# Fitting a nanobody to a DUF2288 protein

An aspartate sits in a loop beside two helices on our target, a DUF2288 domain-containing protein from a Porticoccaceae bacterium. Around it lie aromatic, aliphatic and charged side chains, and this was the surface our nanobody faced. Every structure here was predicted, and every verdict on binding was computed from those structures, not measured.

Target: MDDLRDHLNLETGKISWRELQKHYAAGNVMAVCKGADLIEIAIAFHEDKRSRVESWLSDKTLFEIDDQLALKLHETDAEHWAVVIPPFVLVQET

Starting nanobody: EVQLQASGGGLVQAGGSLRLSCAASRSGSMILTMGWYRQAPGKQRELVASIYLRGSTEYPDSVKGRFAISRDNAENTVYLQMNSLKPEDTAVYYCNTENSRLQDFWGQGTQVTVSS

A model of the two together, with the target as the first chain:
């Protein structure tokens, strides 16, 4: 039974860049590329699956929002799907 | 550039306790792993404790049950509680972080000396 997956999927919500910005400034945000399974990655964060997290970082499935991208997202007030794994936030463009 | 400031070392009698702390400067990158390593004269640097995003820990057998690592993600600070200290624990202790760019950063080290 996939209770954690179901819970995280229900807790996934939309967030604008305006609201995401404070979490980004605190260094607590990671982005997930389109096409990847946001909830699968959130489960790996929740369960401290170090090797999986590091694999996704290495192949750029999971990535930092750098200053150039942050500026672009600010200018467009881009909307994202967001999953909170406190204190961290995982986001994926809608 | 992340800067790490470690403190809490010193001289203590065998059987005593010390608490180390290490604060990481703020950066735009998420800190994945925080940890403590130690190096005694003439020996290789060795892992003492590590802690991951949600609190999963790793310890070598030599310290398991005696040392406890914790982290405060709001303050970017890692702690090492060292109990039941032995002369063999005498070393320079270094804090370490790994960030979301898979880069490692190291503190300057703090001396721990355990007298018999």
């Amino acid at each position: 039974m996939d209770d954690l997956r179901d819970h995280l999927n229900l807790e996934t919500g939309k967030i604008s860049w305006r609201e995401l910005q404070k979490h980004y400034a605190a260094g607590n945000v990671m982005a997930v590329c389109k096409g990847a399974d946001l909830i699968e990655i959130a489960i790996a964060f929740h369960e401290d699956k170090r090797s999986r997290v590091e694999s996704w970082l290495s192949d750029k499935t999971l990535f930092e929002i750098d200053d150039q991208l942050a500026l672009k997202l600010h200018e467009t007030d881009a909307e994202h799907w967001a999953v909170v794994i406190p204190p961290f936030v995982l986001v994926q463009e809608t | 550039e992340v800067q790490l400031q470690a403190s809490g070392g010193g001289l203590v009698q065998a059987g005593g306790s010390l608490r180390l702390s290490c604060a990481a400067s703020r950066s735009g990158s998420m800190i994945l792993t925080m940890g403590w390593y130690r190096q005694a004269p003439g020996k290789q640097r060795e892992l003492v404790a590590s802690i991951y995003l949600r609190g999963s820990t790793e310890y070598p057998d030599s310290v398991k049950g005696r040392f406890a690592i914790s982290r405060d993600n709001a303050e970017n600070t890692v702690y090492l509680q060292m109990n039941s200290l032995k002369p063999e624990d005498t070393a320079v202790y270094y804090c370490n972080t790994e960030n979301s760019r898979l880069q490692d950063f190291w503190g300057q080290g703090t001396q721990v000396t355990v007298s018999s």

We number each chain sequentially, without an antibody scheme, so that aspartate is Asp48. At the start, the nanobody's CDR2 hydrogen-bonded to it, while CDR1 and CDR3 reached the target's Glu64. Mutations always refer to the nanobody.

## 1. T33V and Y52F

Thr33 in CDR1 grazed the target's Arg50, and Tyr52 in CDR2 lay against Asp48 and Arg50. Checked in silico, the pair looked like an upgrade, and we kept it. Val33 now packed on Arg50, Phe52 added the target's Val53, and the nanobody's Leu32 and Leu102 reached Leu57. Shedding two hydroxyls probably suited the nonpolar parts of this helix.

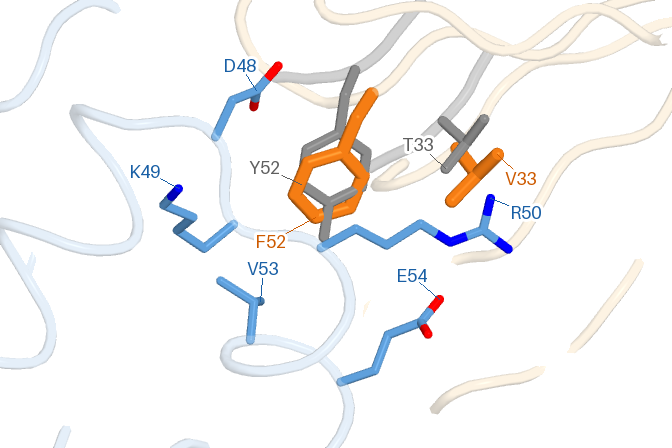
T33V and Y52F near the target's Asp48, Arg50 and Val53, with old side chains gray, new ones orange and target residues blue. Only one of the repeated predictions is pictured each time, with dashes for its possible hydrogen bonds; the text counts only contacts that most of the models share.

## 2. G28V and S29R

In CDR1, Gly28 had no stable contact, and Ser29 hydrogen-bonded to the target's Glu64. Predicted engagement stayed about the same, so design 1 remained our reference. Val28 found no partner, and Arg29 bonded to the backbone of the target's Ala26 instead, perhaps an even trade.

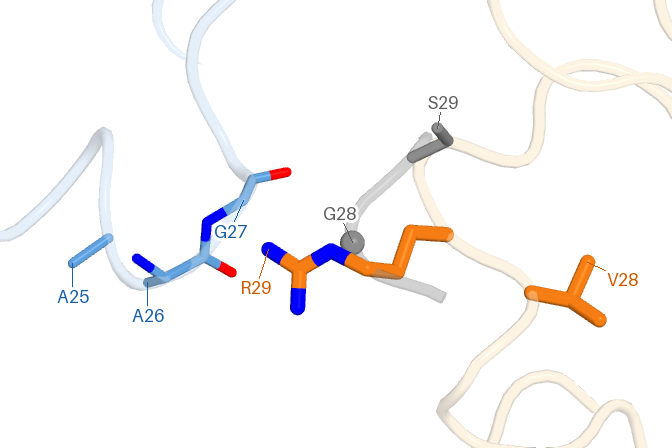
G28V and S29R near the target's Ala25, Ala26 and Gly27, with the earlier binder laid onto the new pose.

## 3. G28V and R54L

Here G28V came with a change to CDR2's Arg54, which touched the target's His46, Asp48 and Ile85 and bonded to the backbones of His46 and Pro86. The modelled hold tightened, and both mutations were carried forward. Val28 met the target's Tyr24. Leu54 gave up those two bonds and Ile85, but gained Phe88 and kept its backbone bond to Asp48. Nonpolar packing against two aromatic rings plausibly outweighed the losses.

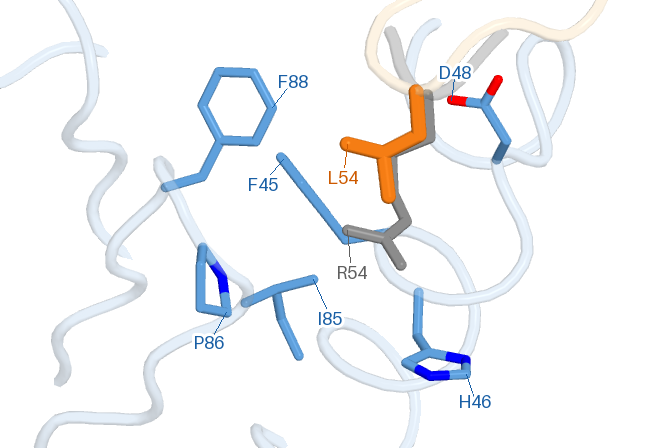
R54L among the target's His46, Asp48, Ile85, Pro86 and Phe88.

## 4. L32Y and S56K

Leu32 rested on the target's Leu57, and CDR2's Ser56 bonded to Asp48 through both backbone and side chain. This variant was predicted to associate far less readily than the best design so far. Tyr32 added a bond to the target's Glu54, but Lys56 lost the side-chain bond to Asp48 and formed no salt bridge. A short hydroxyl may fit there better than a long, complementary charge.

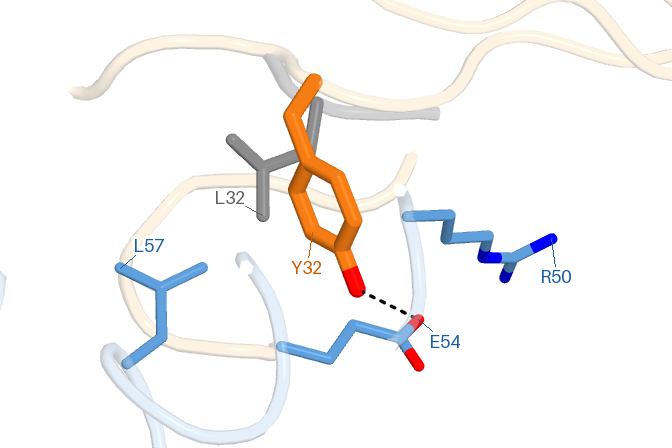
L32Y beside the target's Arg50, Glu54 and Leu57.

## 5. S27D and S29R

CDR1's Ser27 brushed the target's loop around Gly27, while Ser29 bonded to Glu64. In silico, this was a downgrade. Asp27 made no lasting contact, Arg29 merely leaned on Glu64, and Val28 left the target's Tyr24. Since S29R had appeared in a neutral pair, the cost may have come from Asp27 or from disturbing Val28's new contact.

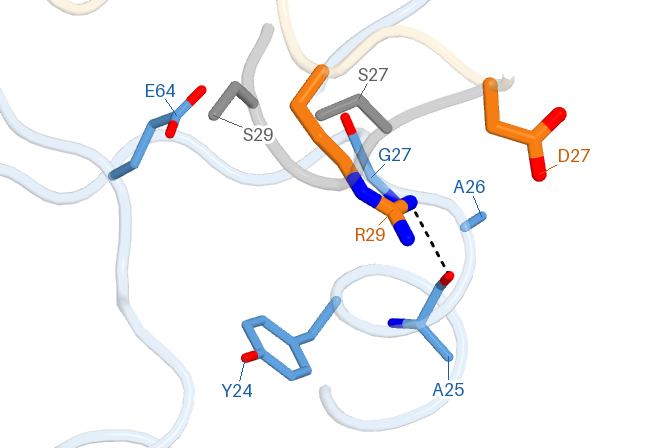
S27D and S29R near the target's Tyr24, Ala25, Ala26, Gly27 and Glu64.

## 6. S50T and L102G

Ser50 in CDR2 scarcely reached the target's Arg50, and Leu102 in CDR3 covered Leu57 and Ser58. Computed engagement waned sharply. The complex could not be placed reliably, leaving no new contacts to read. Glycine removes a hydrophobic side chain and loosens the backbone, and either could have hurt.

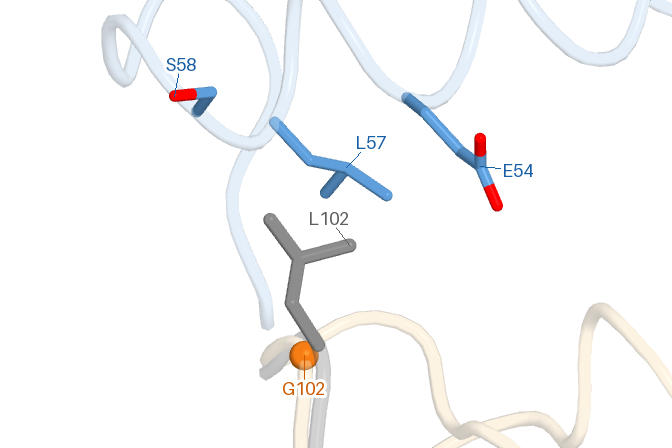
L102G near the target's Glu54, Leu57 and Ser58, with the variant laid onto the earlier pose.

## 7. S29G and L32W

These mutations replaced Ser29, partner to the target's Glu64, and Leu32, partner to Leu57. The predicted hold loosened greatly, and no dependable pose emerged. Glycine could not make serine's side-chain bond, and tryptophan may have been too bulky against the helix.

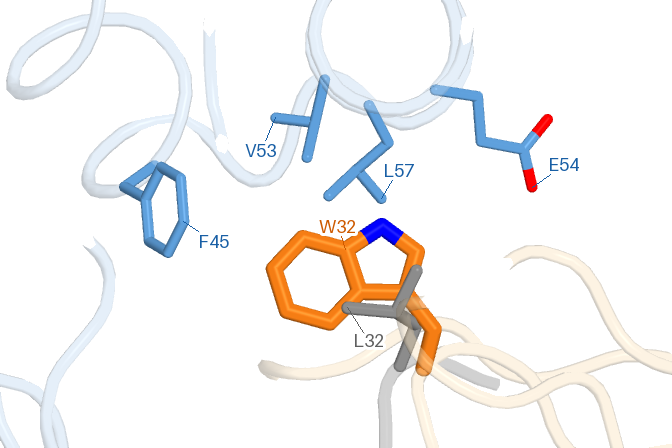
L32W beside the target's Phe45, Val53, Glu54 and Leu57.

## 8. V28M and L54K

Val28 touched the target's Tyr24, and Leu54 touched His46, Asp48 and Phe88. The variant associated less readily in the model. Met28 kept Tyr24 and added Ala25, whereas Lys54 bonded to the backbone of Pro86 but left His46 and Phe88. Losing those rings seemed the likelier cost.

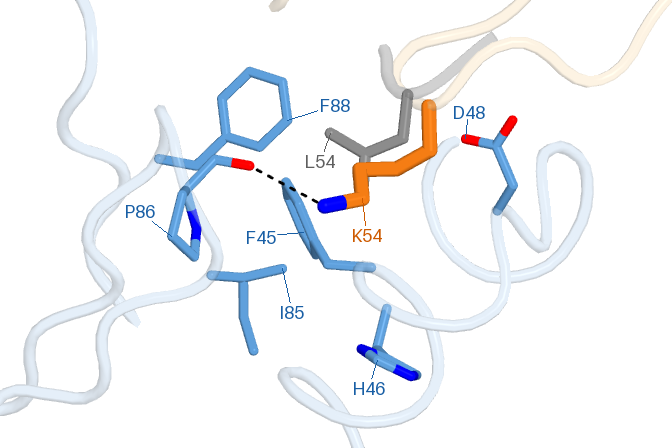
L54K among the target's His46, Asp48, Pro86 and Phe88.

## 9. M30L and L54R

The nanobody's Met30, in CDR1, spanned the target's Asn28, Val29, Met30, Phe45 and Phe88, a ring Leu54 also touched. Computationally, the pair looked like a step down. Leu30 retained only the target's Met30 and Phe88, Arg54 regained its old bonds but lost Phe88, and Val28 slipped off Tyr24. Branched leucine probably could not match methionine's flexible reach.

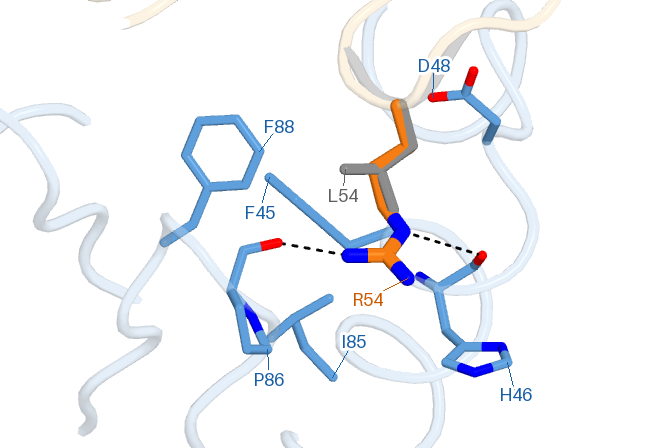
L54R beside the target's His46, Asp48, Ile85, Pro86 and Phe88.

## 10. E98Y and Q103K

In CDR3, Glu98 sat close to the target's Glu54, and Gln103 had no regular partner. Predicted engagement intensified, making this the best design so far. Tyr98 packed on Glu54, likely replacing repulsion with useful contact, although Leu53 lost a backbone bond to Asp48. Lys103 made no steady contact, but its charge could have helped at a distance from this acidic target.

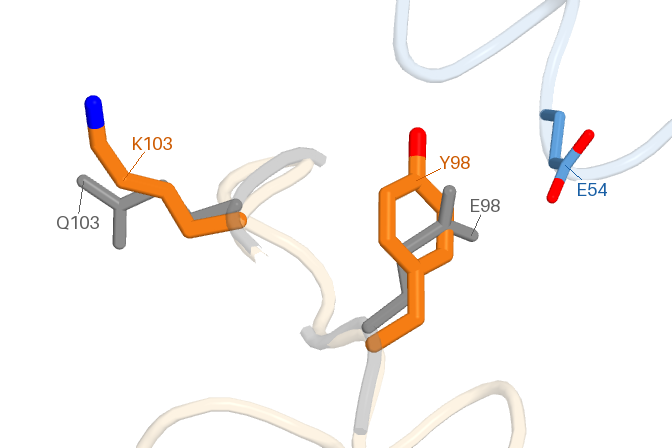
E98Y and Q103K with the target's Glu54.

## 11. V28I and L54R

We again changed Val28, on the target's Tyr24, and Leu54, on His46, Asp48 and Phe88. The computed hold loosened markedly. Ile28 lost Tyr24, and Arg54 once more exchanged Phe88 for Ile85 and bonds to the target's backbone. This undid both contacts that the mutated residues had gained in design 3, probably explaining the fall.

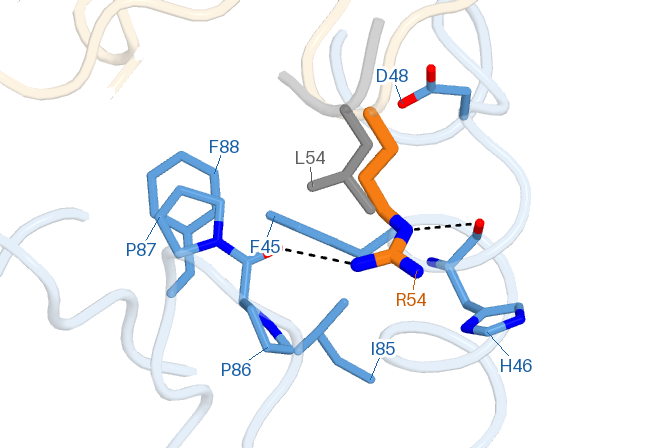
L54R with the target's His46, Asp48, Ile85, Pro86, Pro87 and Phe88.

## 12. S50A and S100Y

Ser50 only skimmed the target's Arg50, while CDR3's Ser100 touched the target's Met30 and bonded to Glu64. Association was predicted to be much poorer, with no trustworthy pose. Tyrosine may have crowded a spot sized for serine, though S50A could also have contributed.

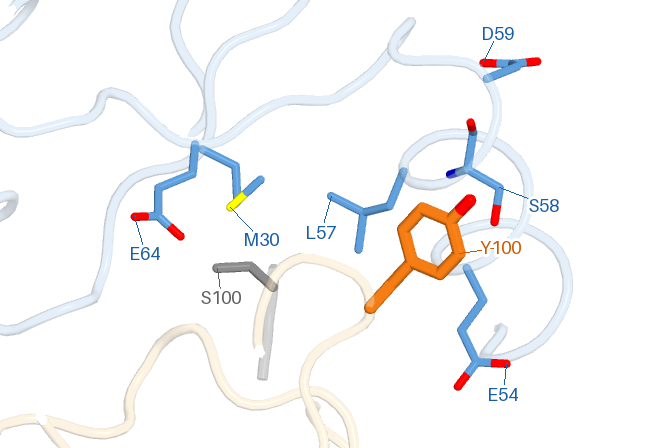
S100Y near the target's Met30, Leu57 and Glu64, with the variant laid onto the earlier pose.

## 13. L32G and S50P

Leu32 lay on the target's Leu57, and Ser50 at the fringe of Arg50. In silico, this was a large downgrade, and the binding pose was uncertain. Glycine removed the packing side chain, while proline may have distorted the strand entering CDR2.

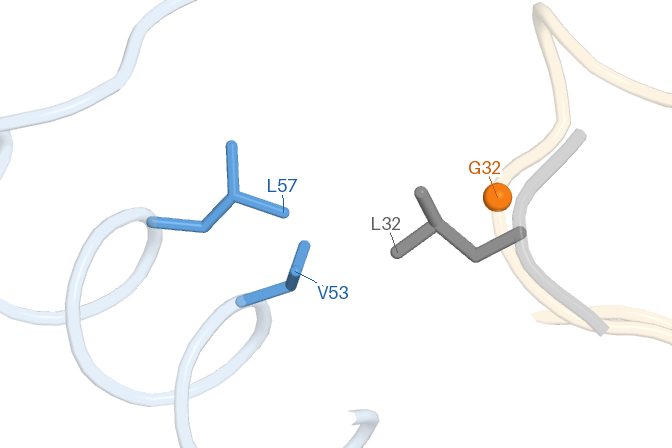
L32G near the target's Val53 and Leu57, with the variant laid onto the earlier pose.

## 14. V28G and L53S

Val28 met the target's Tyr24, and CDR2's Leu53 nestled against Phe45 and Phe88. Modelled engagement fell steeply, without a convincing pose. Earlier designs had managed with Gly28, which pointed suspicion toward putting a small, polar serine against two phenylalanines.

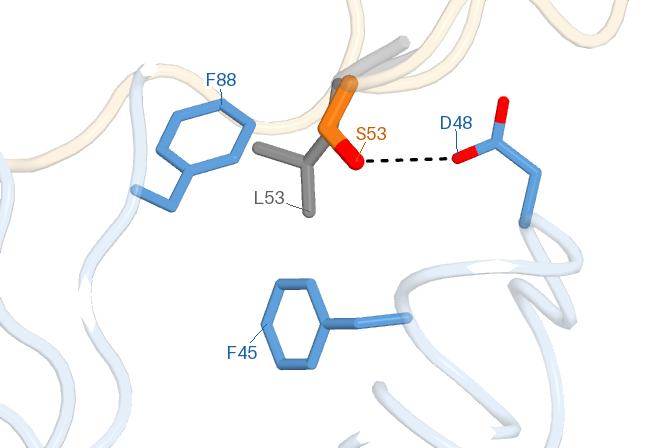
L53S beside the target's Phe45, Asp48 and Phe88.

## 15. S29D and V33K

Ser29 bonded to the target's Glu64, and Val33 packed on Arg50. The predicted hold slackened greatly. Asp29 now faced Glu64 and Lys33 faced Arg50, each meeting its own kind of charge. Repulsion apparently outweighed the gains, including a salt bridge from the nanobody's Glu58 to Arg50.

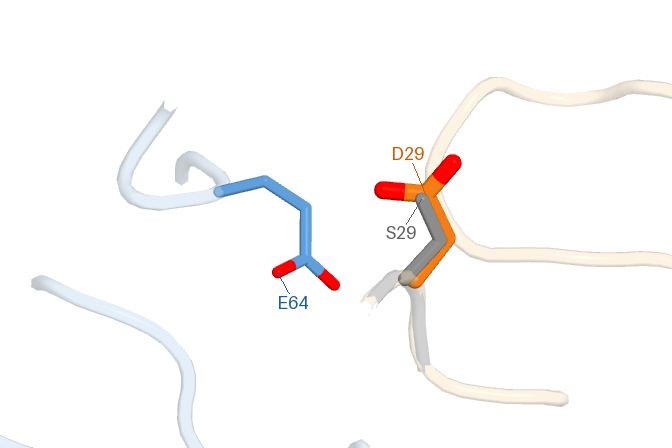
S29D next to the target's Glu64.

## 16. S29I and S100Y

Both serines hydrogen-bonded to the target's Glu64. The variant was expected to associate far less readily than design 10. Ile29 made only glancing contacts, Tyr100 leaned on Glu64 without bonding, and the nanobody's Met30 lost the target's Phe45. The carboxylate probably needed a well-placed donor, and had now lost both.

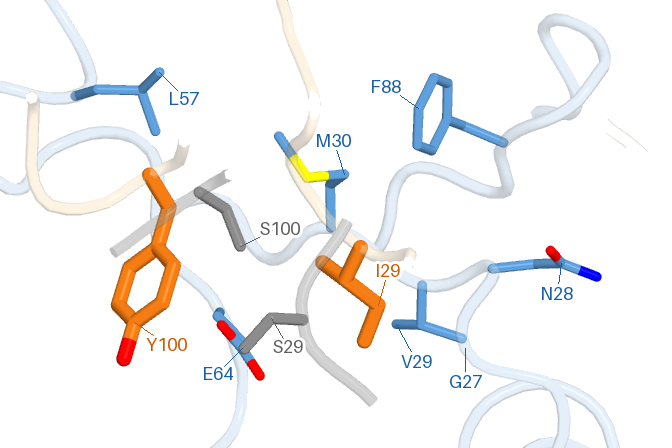
S29I and S100Y around the target's Asn28, Met30, Glu64 and Phe88.

## 17. L53Q and L102Y

Leu53 contacted the target's Phe45 and Phe88, and Leu102 contacted Leu57. Checked computationally, the pair looked much worse and gave no reliable pose. Glutamine's polarity or tyrosine's bulk may have spoiled these hydrophobic contacts, but we could not separate the two.

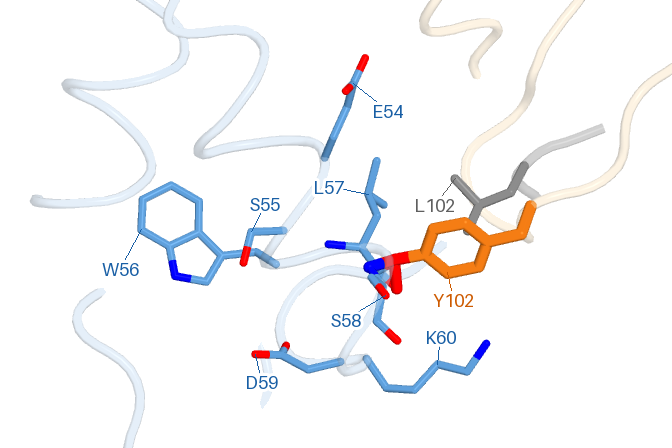
L102Y along the target's Glu54, Leu57 and Ser58.

## What the target wanted

Design 10 was the best overall, carrying G28V, T33V, Y52F, R54L, E98Y and Q103K. Its interface was confidently modelled, and its predicted binding was far better than at the start.

Final nanobody: EVQLQASGGGLVQAGGSLRLSCAASRSVSMILVMGWYRQAPGKQRELVASIFLLGSTEYPDSVKGRFAISRDNAENTVYLQMNSLKPEDTAVYYCNTYNSRLKDFWGQGTQVTVSS

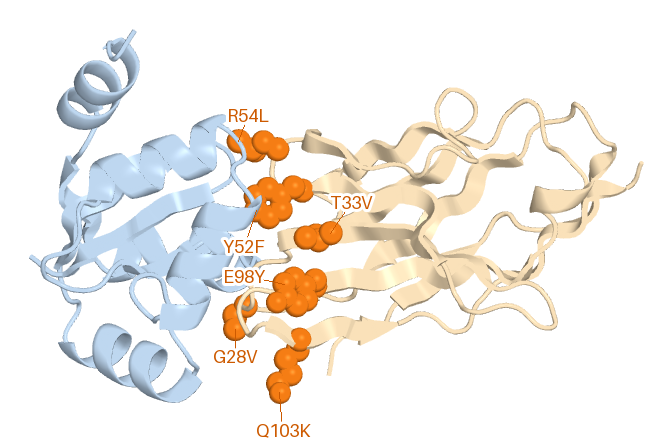
The final complex, with the target pale blue, the nanobody pale orange and side chains changed from the start as orange spheres.

Mutations came in pairs, so single-position preferences remain inferences. The predictions favored nonpolar side chains of the right size: the nanobody's Met30, Leu53 and Leu54 around the target's Phe88, Val28 on Tyr24, Leu32 and Leu102 on Leu57, and Val33 and Phe52 along Arg50.

At the target's acids, they favored small hydrogen-bond donors: Ser56 and the CDR2 backbone for Asp48, and Ser29 and Ser100 for Glu64. Opposite Glu54, they favored a neutral tyrosine at nanobody position 98.

They argued against like charges facing each other, long basic side chains at nanobody position 54, bulk at 56 or 100, and glycines, large rings or polar residues in place of the packing leucines. Changes to the nanobody's Ser50 appeared only in much poorer designs, so the predictions favored leaving it alone too.